# Nanobody substitutions against an SRPBCC family protein from Rhodococcus zopfii

Target, the SRPBCC family protein (possibly a single domain of it): MASVTREITIAADADRAWQVLGDFTDGPVRMAPGFVLDSVLSEPGVRTVTFADGTVLREREITVDGRGRRLVYAIVGGTAPPEHDNASIQVSPLTDGRCTVTWTHDVLPAEFAPAWGRNMELVLDLFQKTLEGAQGIST

Starting binder, a nanobody (VHH): QVQLQESGGGLVQAGGSLRLSCAVSGISVSKSIMYWYRQAPGKQRELVAIILAKGVTRYADSAKGRFTISRDNTKNTVYLQMDNLKPEDTAVYYCNALRLGKEYWGQGTQVTVSS

A model of the two together, with the target as the first chain:
């Protein structure tokens, strides 16, 4: 399957989650501290994201919709990039003051999807712990 | 050729300790993200612990306070020290590496905790 989705519930309101995700330049480091080492806007509309394993990905902004709390981006280059990768992250408020974060990658070739799914789970766990005040990363 | 070889599993009584090792060849553990996963019979494989290339560690809630991930860069080996073991820790434990966007898995080592 060339599509992979992961969802998590965070004990934080949607605006707090969106303040991180909607920051296209710095969002990746803030979302996944320690897993993402650096994120910079390397040309208009493209962030270059550096991961702790030495991977570098170039990610093109497609949509940053603050009203809908939706981010869409595509992987357009970097270290052994997929042929095609479009990603969306949706933040949705819950009635009890929590939020959900739903992240989808549509990727080719489909063999990327399992590894993407495992990394997405890790990143969402890091994000949840960061927003909830949990100290999951030691230096 | 990249290889990850786990060892140190076995049978231990509840409350006991084990130290798992993952000997790595073909990639550097100091430049990789290294993971321990486990899989109990009939369950999904789950994350136990992570050590990032910069040495930062993370643990699943079930492992916090009992398990310690570490590495020896000279031996290119990653360890999982497991203390105060419980029957629910019974699983096959896997070493996993991410380096330059590629994943590598070991064959697993069985840990069995008897009551």

The site combined loops and a helical surface on the target. On the loop side, binder Ile33 in CDR1 rested against target Phe35, Ala52 and Asp53, while CDR2 lay along target Gly34, Phe35, Leu37 and Ala52. CDR3 hydrogen-bonded to target Asp53 and the adjoining strand residue Thr55. On the helical side, the target presented Leu122 and Leu126 for hydrophobic packing and Arg118 for a salt bridge.

Residues are numbered sequentially along each chain, without an antibody numbering scheme. Every substitution was in the binder, and each candidate was made from, and compared with, the best design so far. All structures and outcomes were computed predictions, and none was measured at the bench.

## CDR2 and the CDR3 contact with target Asp53

Candidate 1 combined Leu52→Tyr and Val56→Asn and was expected to be a weaker binder. In CDR2, Leu52 had lain against target Gly34 and Phe35, while binder Val56 had no consistent partner. The candidate could not be placed reliably on the target. A bulkier, more polar tyrosine may have fitted poorly against that loop, but its effect could not be separated from the asparagine's.

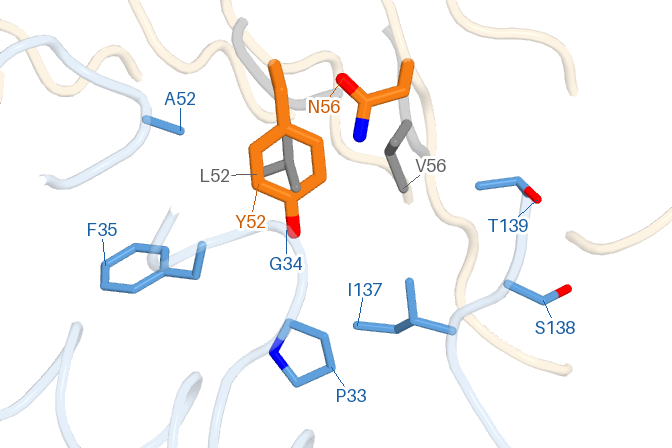
Leu52→Tyr and Val56→Asn near target Pro33, Gly34, Phe35 and Ala52, with old side chains in gray, new ones in orange and target residues in blue. Only one of the repeated predictions is pictured each time, with dashes for its possible hydrogen bonds; a bond that most other predictions lack is treated as absent in the text.

Candidate 2, Arg99→Ser, also gave a weaker predicted binder. The CDR3 arginine had hydrogen-bonded to the backbone of target Asp53, and with serine the binding arrangement became uncertain. Serine can donate a hydrogen bond, but it was probably too short to make this one.

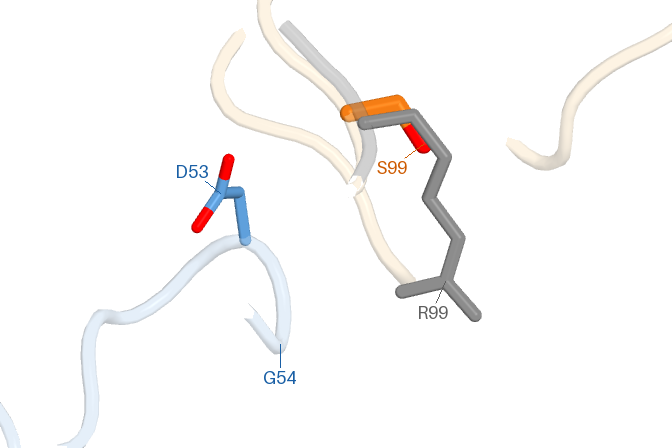
Arg99→Ser beside target Asp53 and Gly54.

With Ile50→Val, candidate 3 was expected to be a stronger binder and became the best design so far. Both side chains at this CDR2 position touched target Leu122, so the contacts did not explain the gain. Valine is one carbon smaller and may simply have sat more comfortably against the helix.

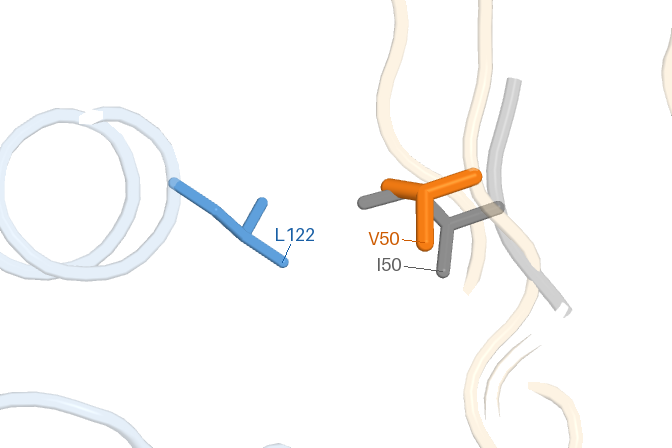
Ile50→Val next to target Leu122.

Candidate 4 introduced Arg99→Thr, and predicted binding was far weaker. No dependable complex emerged to show a replacement for the arginine's hydrogen bond to target Asp53. Like serine, threonine offers a short, neutral side chain with a hydroxyl, which suggested that the position needed arginine's reach or charge.

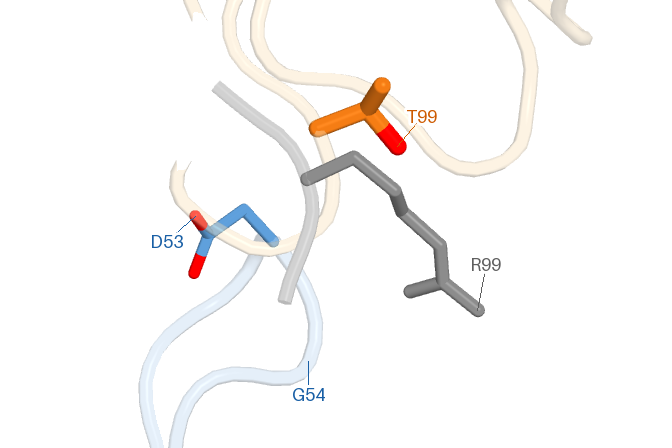
Arg99→Thr with target Asp53 and Gly54.

## The helical surface and neighbouring CDR3 residues

Glu103→Asp, in candidate 5, was expected to make a weaker binder. The CDR3 glutamate had formed a salt bridge with target Arg118 and leaned on target Ala115. Aspartate, shorter by a methylene group, kept the charge pair but lost the alanine contact, which may have mattered in this design.

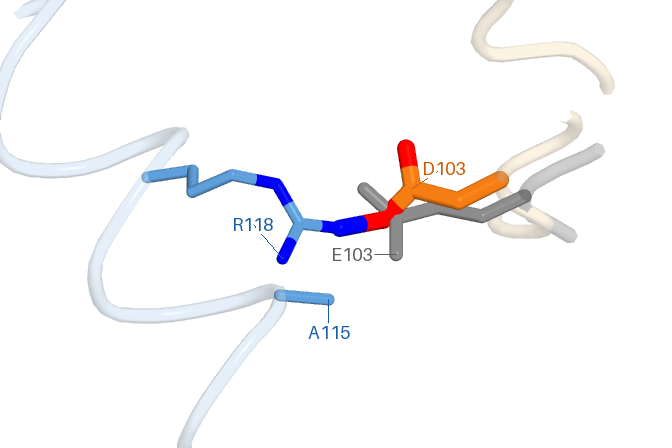
Glu103→Asp near target Ala115 and Arg118.

Candidate 6 paired Tyr35→Met with Arg58→Met and came out as a stronger predicted binder, so both were carried forward. In CDR1, Tyr35 had hydrogen-bonded to target Asn119 and touched target Leu122, whereas methionine only grazed the leucine. In CDR2, Arg58 had reached just target Leu126, but Met58 spread across target Leu122, Asp125, Leu126 and Lys129. Binder Glu103 also gained packing against target Arg118. A flexible, uncharged side chain at position 58 plausibly suited the exposed leucines and avoided repulsion from the lysine, although this pair alone could not show which substitution helped.

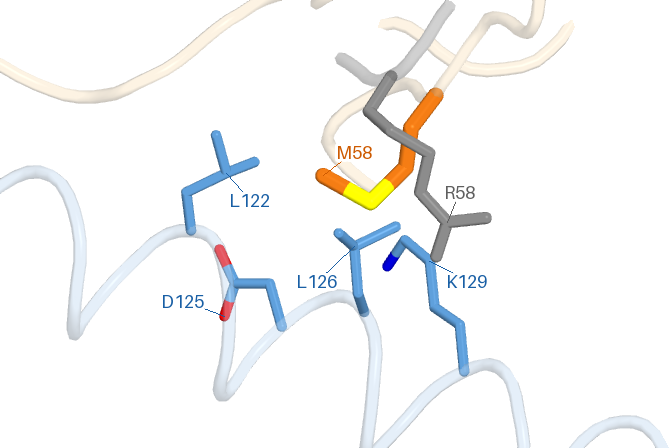
Arg58→Met facing target Leu122, Asp125, Leu126 and Lys129.

Candidate 7, carrying Leu100→Ile and Glu103→Asp, was expected to be a far weaker binder. Binder Leu100 had used its backbone to bond with both the backbone and side chain of target Asp53, while resting on target Gly54. Isoleucine touched target Phe35, Phe51, Asp53, Thr55 and Trp116 and kept the bond to the aspartate side chain, but lost the one between backbones. Binder Asp103 retained only the salt bridge.

The whole nanobody shifted. Its Tyr37 and Asn96 gained hydrogen bonds to target Arg118, and its Met58 reached target Ile137. Meanwhile, binder Ile33 left target Ala52 and Asp53, and binder Leu52 left target Phe35. The new contacts apparently did not make up for the disturbed hold on the target's loops.

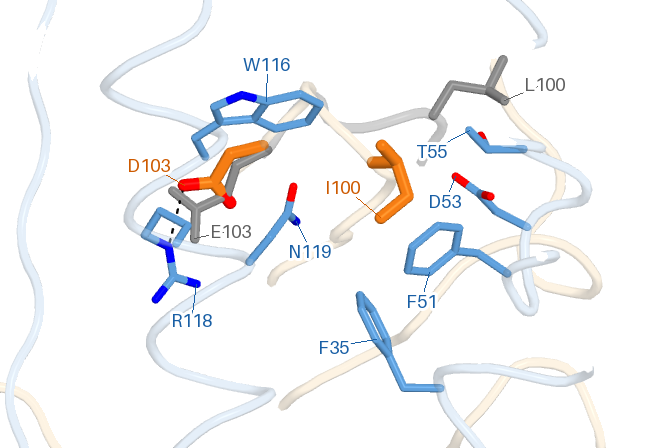
Leu100→Ile and Glu103→Asp, with the old binder overlaid on the new pose, near target Phe35, Asp53, Trp116 and Arg118.

Candidate 8 made the reversal Met58→Arg, which weakened predicted binding. Arginine again touched only target Leu126, giving up Leu122, Asp125 and Lys129 on the same helix, and binder Lys54 lost contact with target Leu37. Because binder Met35 stayed in place, this comparison isolated a preference for methionine over arginine at position 58.

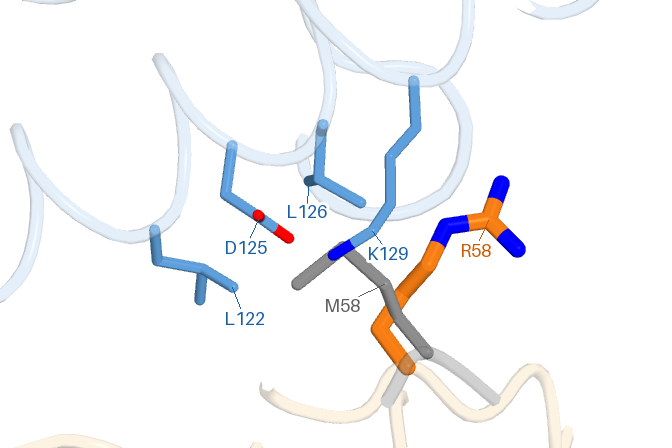
Met58→Arg beside target Leu122, Asp125, Leu126 and Lys129.

Candidate 9 combined Val50→Ile and Met58→Arg and was likewise expected to be a weaker binder. Isoleucine did not maintain valine's contact with target Leu122, and arginine was once more limited to target Leu126. Neither position now covered Leu122, and the result agreed with the earlier single substitutions at both.

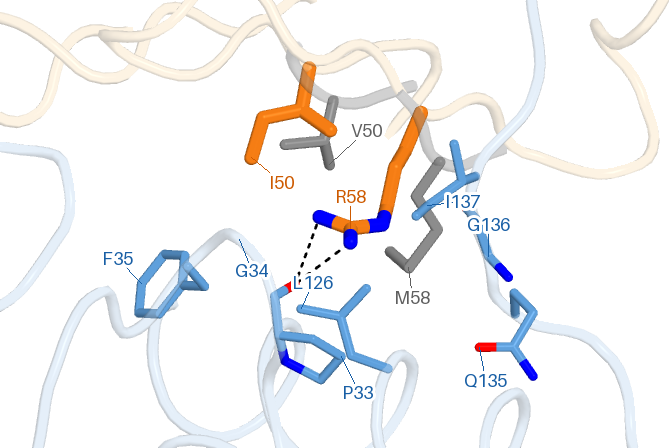
Val50→Ile and Met58→Arg, shown with target Gly34, Phe35, Leu126 and Ile137.

## CDR3 side chains and the CDR2 surface

For candidate 10, Arg99→Gln, the expectation was a much weaker binder. Glutamine merely brushed target Asp53, where arginine had hydrogen-bonded to the backbone. Serine, threonine and now the longer glutamine had all fallen short, so polarity alone seemed insufficient without arginine's length or charged tip.

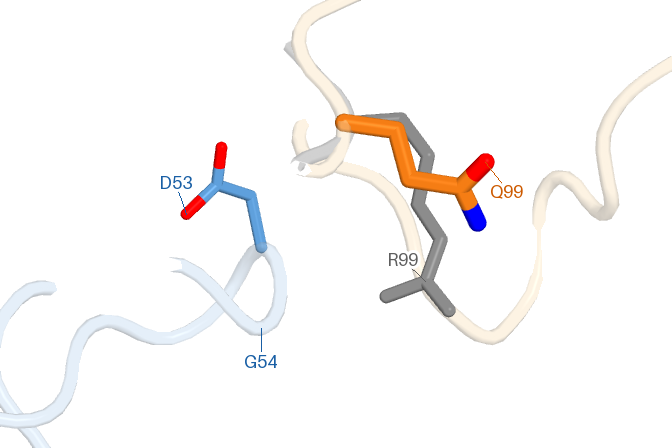
Arg99→Gln next to target Asp53 and Gly54.

Candidate 11 carried Val50→Lys and was predicted to bind far more weakly. Valine had sat against target Leu122, and with lysine no trustworthy placement was found. A long, charged side chain was probably costly to bury in a spot that suited a small hydrophobic one.

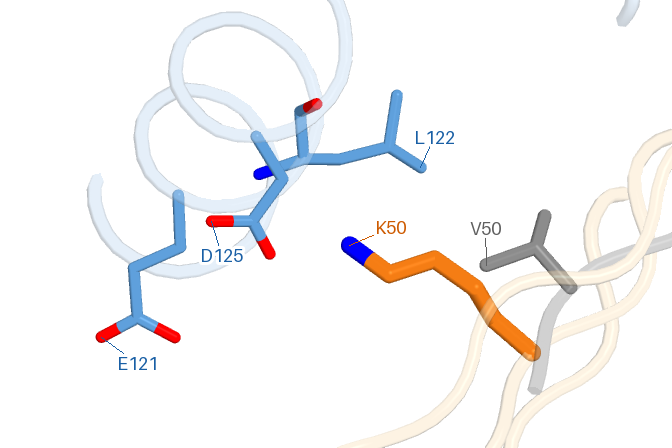
Val50→Lys near target Glu121, Leu122 and Asp125.

Candidate 12 repeated Glu103→Asp and this time was expected to be a stronger binder, making it the best design so far. Aspartate kept the salt bridge to target Arg118 without glutamate's packing against that residue and target Ala115. Across the interface, binder Ala53 moved from target Ala52 to target Gly34, where the two backbones formed a hydrogen bond. Binder Lys54 lost target Leu37, and binder Trp105 lost target Arg118.

The shorter salt bridge may have let CDR2 settle differently once binder Met35 and Met58 were present, as they had not been in candidate 5. This design also differed from candidate 7 only at position 100, which pointed to Leu100→Ile as the damaging substitution there.

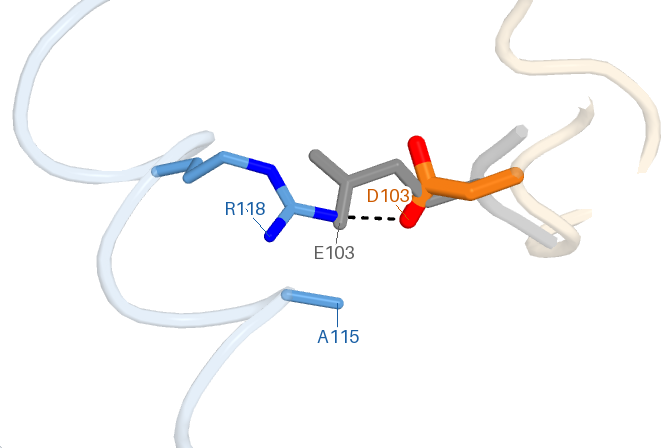
Glu103→Asp with target Ala115 and Arg118.

Candidate 13 brought together Ser28→Thr, Met58→Arg and Leu100→Lys, giving a far weaker predicted binder. Ser28 in CDR1 had made no lasting contact, whereas binder Met58 had covered the helix and binder Leu100 had engaged target Asp53 and Gly54. The new complex was too uncertain to interpret. Arginine at 58 had already been unfavourable, and lysine may have disturbed CDR3, but the loss could not be apportioned.

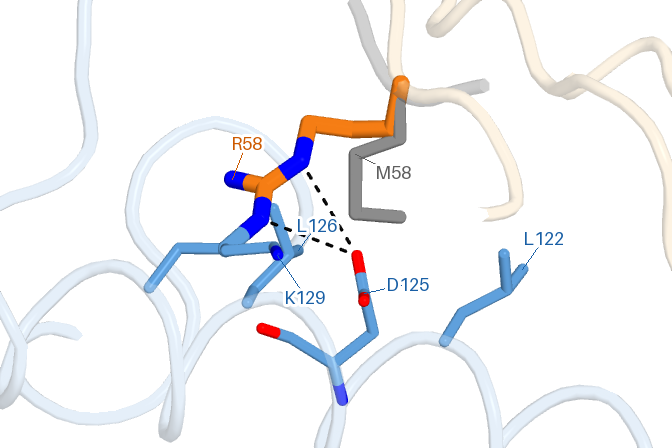
Met58→Arg with target Leu122, Asp125, Leu126 and Lys129.

## Binder positions 58 and 101 and their surroundings

Candidate 14 combined Ala53→Gly, Met58→Leu and Gly101→Gln and was expected to be a stronger binder, so all three were kept. Binder Gly53 preserved the backbone hydrogen bond to target Gly34, though not alanine's packing. Binder Leu58 touched target Leu122, Leu126 and Lys129, but no longer Asp125. In CDR3, Gln101 retained glycine's backbone hydrogen bonds to target Asp53 and Thr55, while its side chain lay against Thr55 and bonded to the backbone of target Ala80. Binder Met35 gained contact with target Arg118, and binder Val50 lost target Leu122.

Glutamine's added reach was a plausible source of the gain, since it supplied new interactions without sacrificing the old ones. None of the three substitutions was tested alone, however.

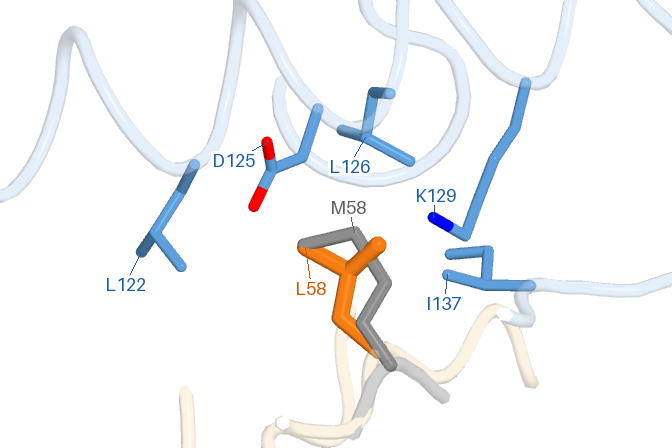
Met58→Leu among target Leu122, Asp125, Leu126, Lys129 and Ile137.

Leu58→Tyr and Gln101→Asn left candidate 15 a weaker predicted binder. Tyrosine kept leucine's partners and added target Asp125. Asparagine preserved the backbone hydrogen bonds, but touched target Trp116 in place of packing against target Thr55 and bonding to target Ala80. Binder Lys54 regained target Leu37, while binder Met35 lost target Arg118. The amide may have been too short or the aromatic ring too bulky, and the pair did not distinguish these explanations.

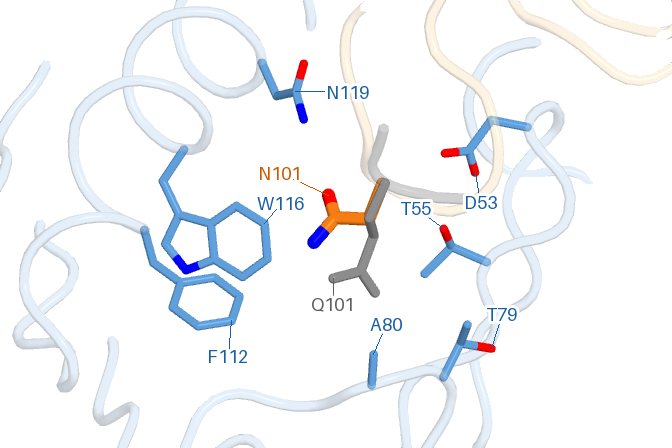
Gln101→Asn near target Asp53, Thr55, Ala80 and Trp116.

Candidate 16, Met35→Glu, was expected to be a weaker binder. Glutamate replaced methionine's packing against target Arg118 with a salt bridge. Binder Val50 also recovered target Leu122, and binder Lys54 touched target Leu37 and bonded to its backbone. These gains did not account for the outcome. Possibly, stripping water from a carboxylate cost more than it earned from an arginine already paired with binder Asp103.

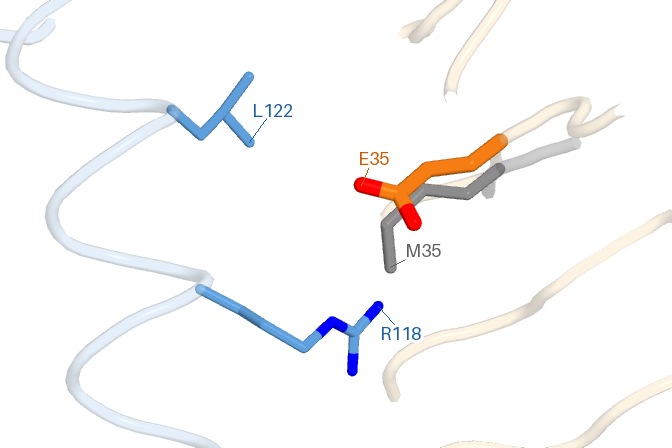
Met35→Glu beside target Arg118 and Leu122.

With Leu58→Ile, candidate 17 was expected to bind about as well as the best design so far, and leucine stayed. Isoleucine held on to target Leu122 and Leu126 but lost target Lys129. Covering the leucines therefore seemed more important than reaching the lysine.

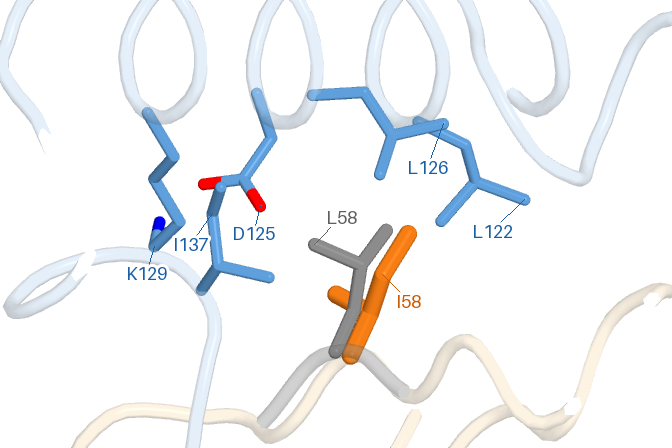
Leu58→Ile facing target Leu122, Asp125, Leu126, Lys129 and Ile137.

Candidate 18 carried Lys54→Gly and Gln101→Ser, and its predicted binding was weaker. Lys54 in CDR2 had only skimmed target Leu37, and glycine found no regular partner. Binder Ser101 kept the backbone hydrogen bonds and added a side-chain bond to target Thr55, but lacked glutamine's packing there and its link to target Ala80. Binder Met35 again lost target Arg118. As with asparagine, reduced reach at position 101 was a reasonable explanation, although the accompanying substitution could have contributed.

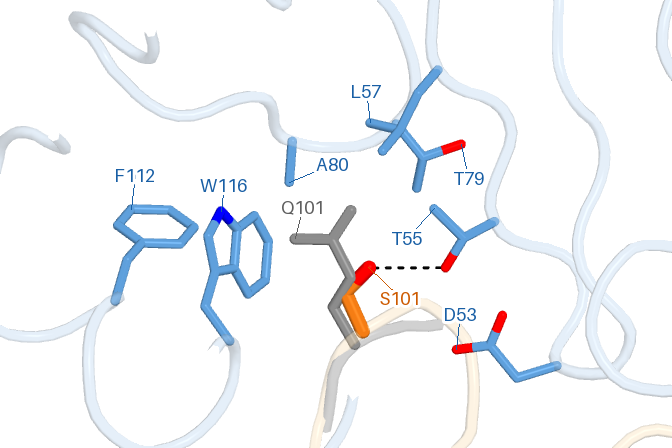
Gln101→Ser near target Asp53, Thr55, Leu57, Ala80 and Trp116.

## The interface as a whole

The best design overall was candidate 14, which differed from the start by Tyr35→Met, Ile50→Val, Ala53→Gly, Arg58→Leu, Gly101→Gln and Glu103→Asp. It was expected to be a far stronger binder than the starting nanobody, and its interface was modelled with confidence.

Final sequence: QVQLQESGGGLVQAGGSLRLSCAVSGISVSKSIMMWYRQAPGKQRELVAVILGKGVTLYADSAKGRFTISRDNTKNTVYLQMDNLKPEDTAVYYCNALRLQKDYWGQGTQVTVSS

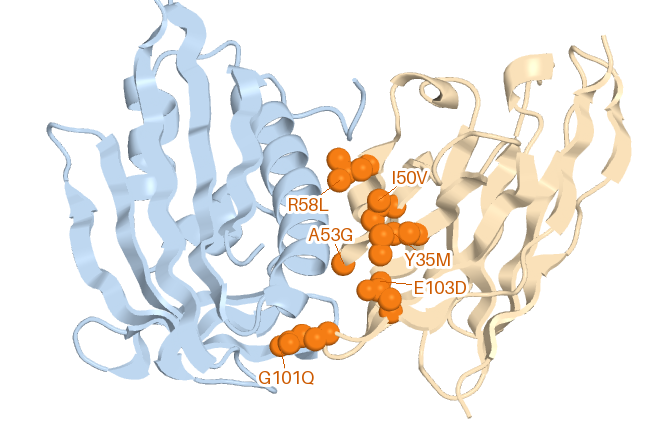
The whole final complex, with the target in pale blue, the binder in pale orange and side chains that differ from the start as orange spheres.

The predictions favoured a binder anchored at target Asp53 and Thr55 by CDR3 positions 98 to 101, largely through backbone hydrogen bonds. They supported keeping binder Arg99 and Leu100. A long polar side chain such as glutamine at 101 could also reach target Ala80, though the evidence for it came only from combined substitutions. Binder Ile33, Leu52 and Val56 supplied hydrophobic packing around target Gly34 and Phe35, helped by the backbone of binder Gly53.

On the helical side, the predictions favoured a nonpolar, nonaromatic residue at binder position 58, such as methionine, leucine or isoleucine, over target Leu122 and Leu126, with a small valine at binder position 50. Target Arg118 was met by packing from binder Met35, a hydrogen bond from framework Tyr37 and an acid at binder position 103. Aspartate was preferred there only after positions 35 and 58 had changed.

The choices that the predictions argued against in the binder were shorter polar residues at 99, isoleucine at 100, lysine at 50, arginine at 58 and glutamate at 35. They favoured preserving the backbone hydrogen bonds and covering the target's leucines with nonpolar side chains over simply adding contacts or charge pairs.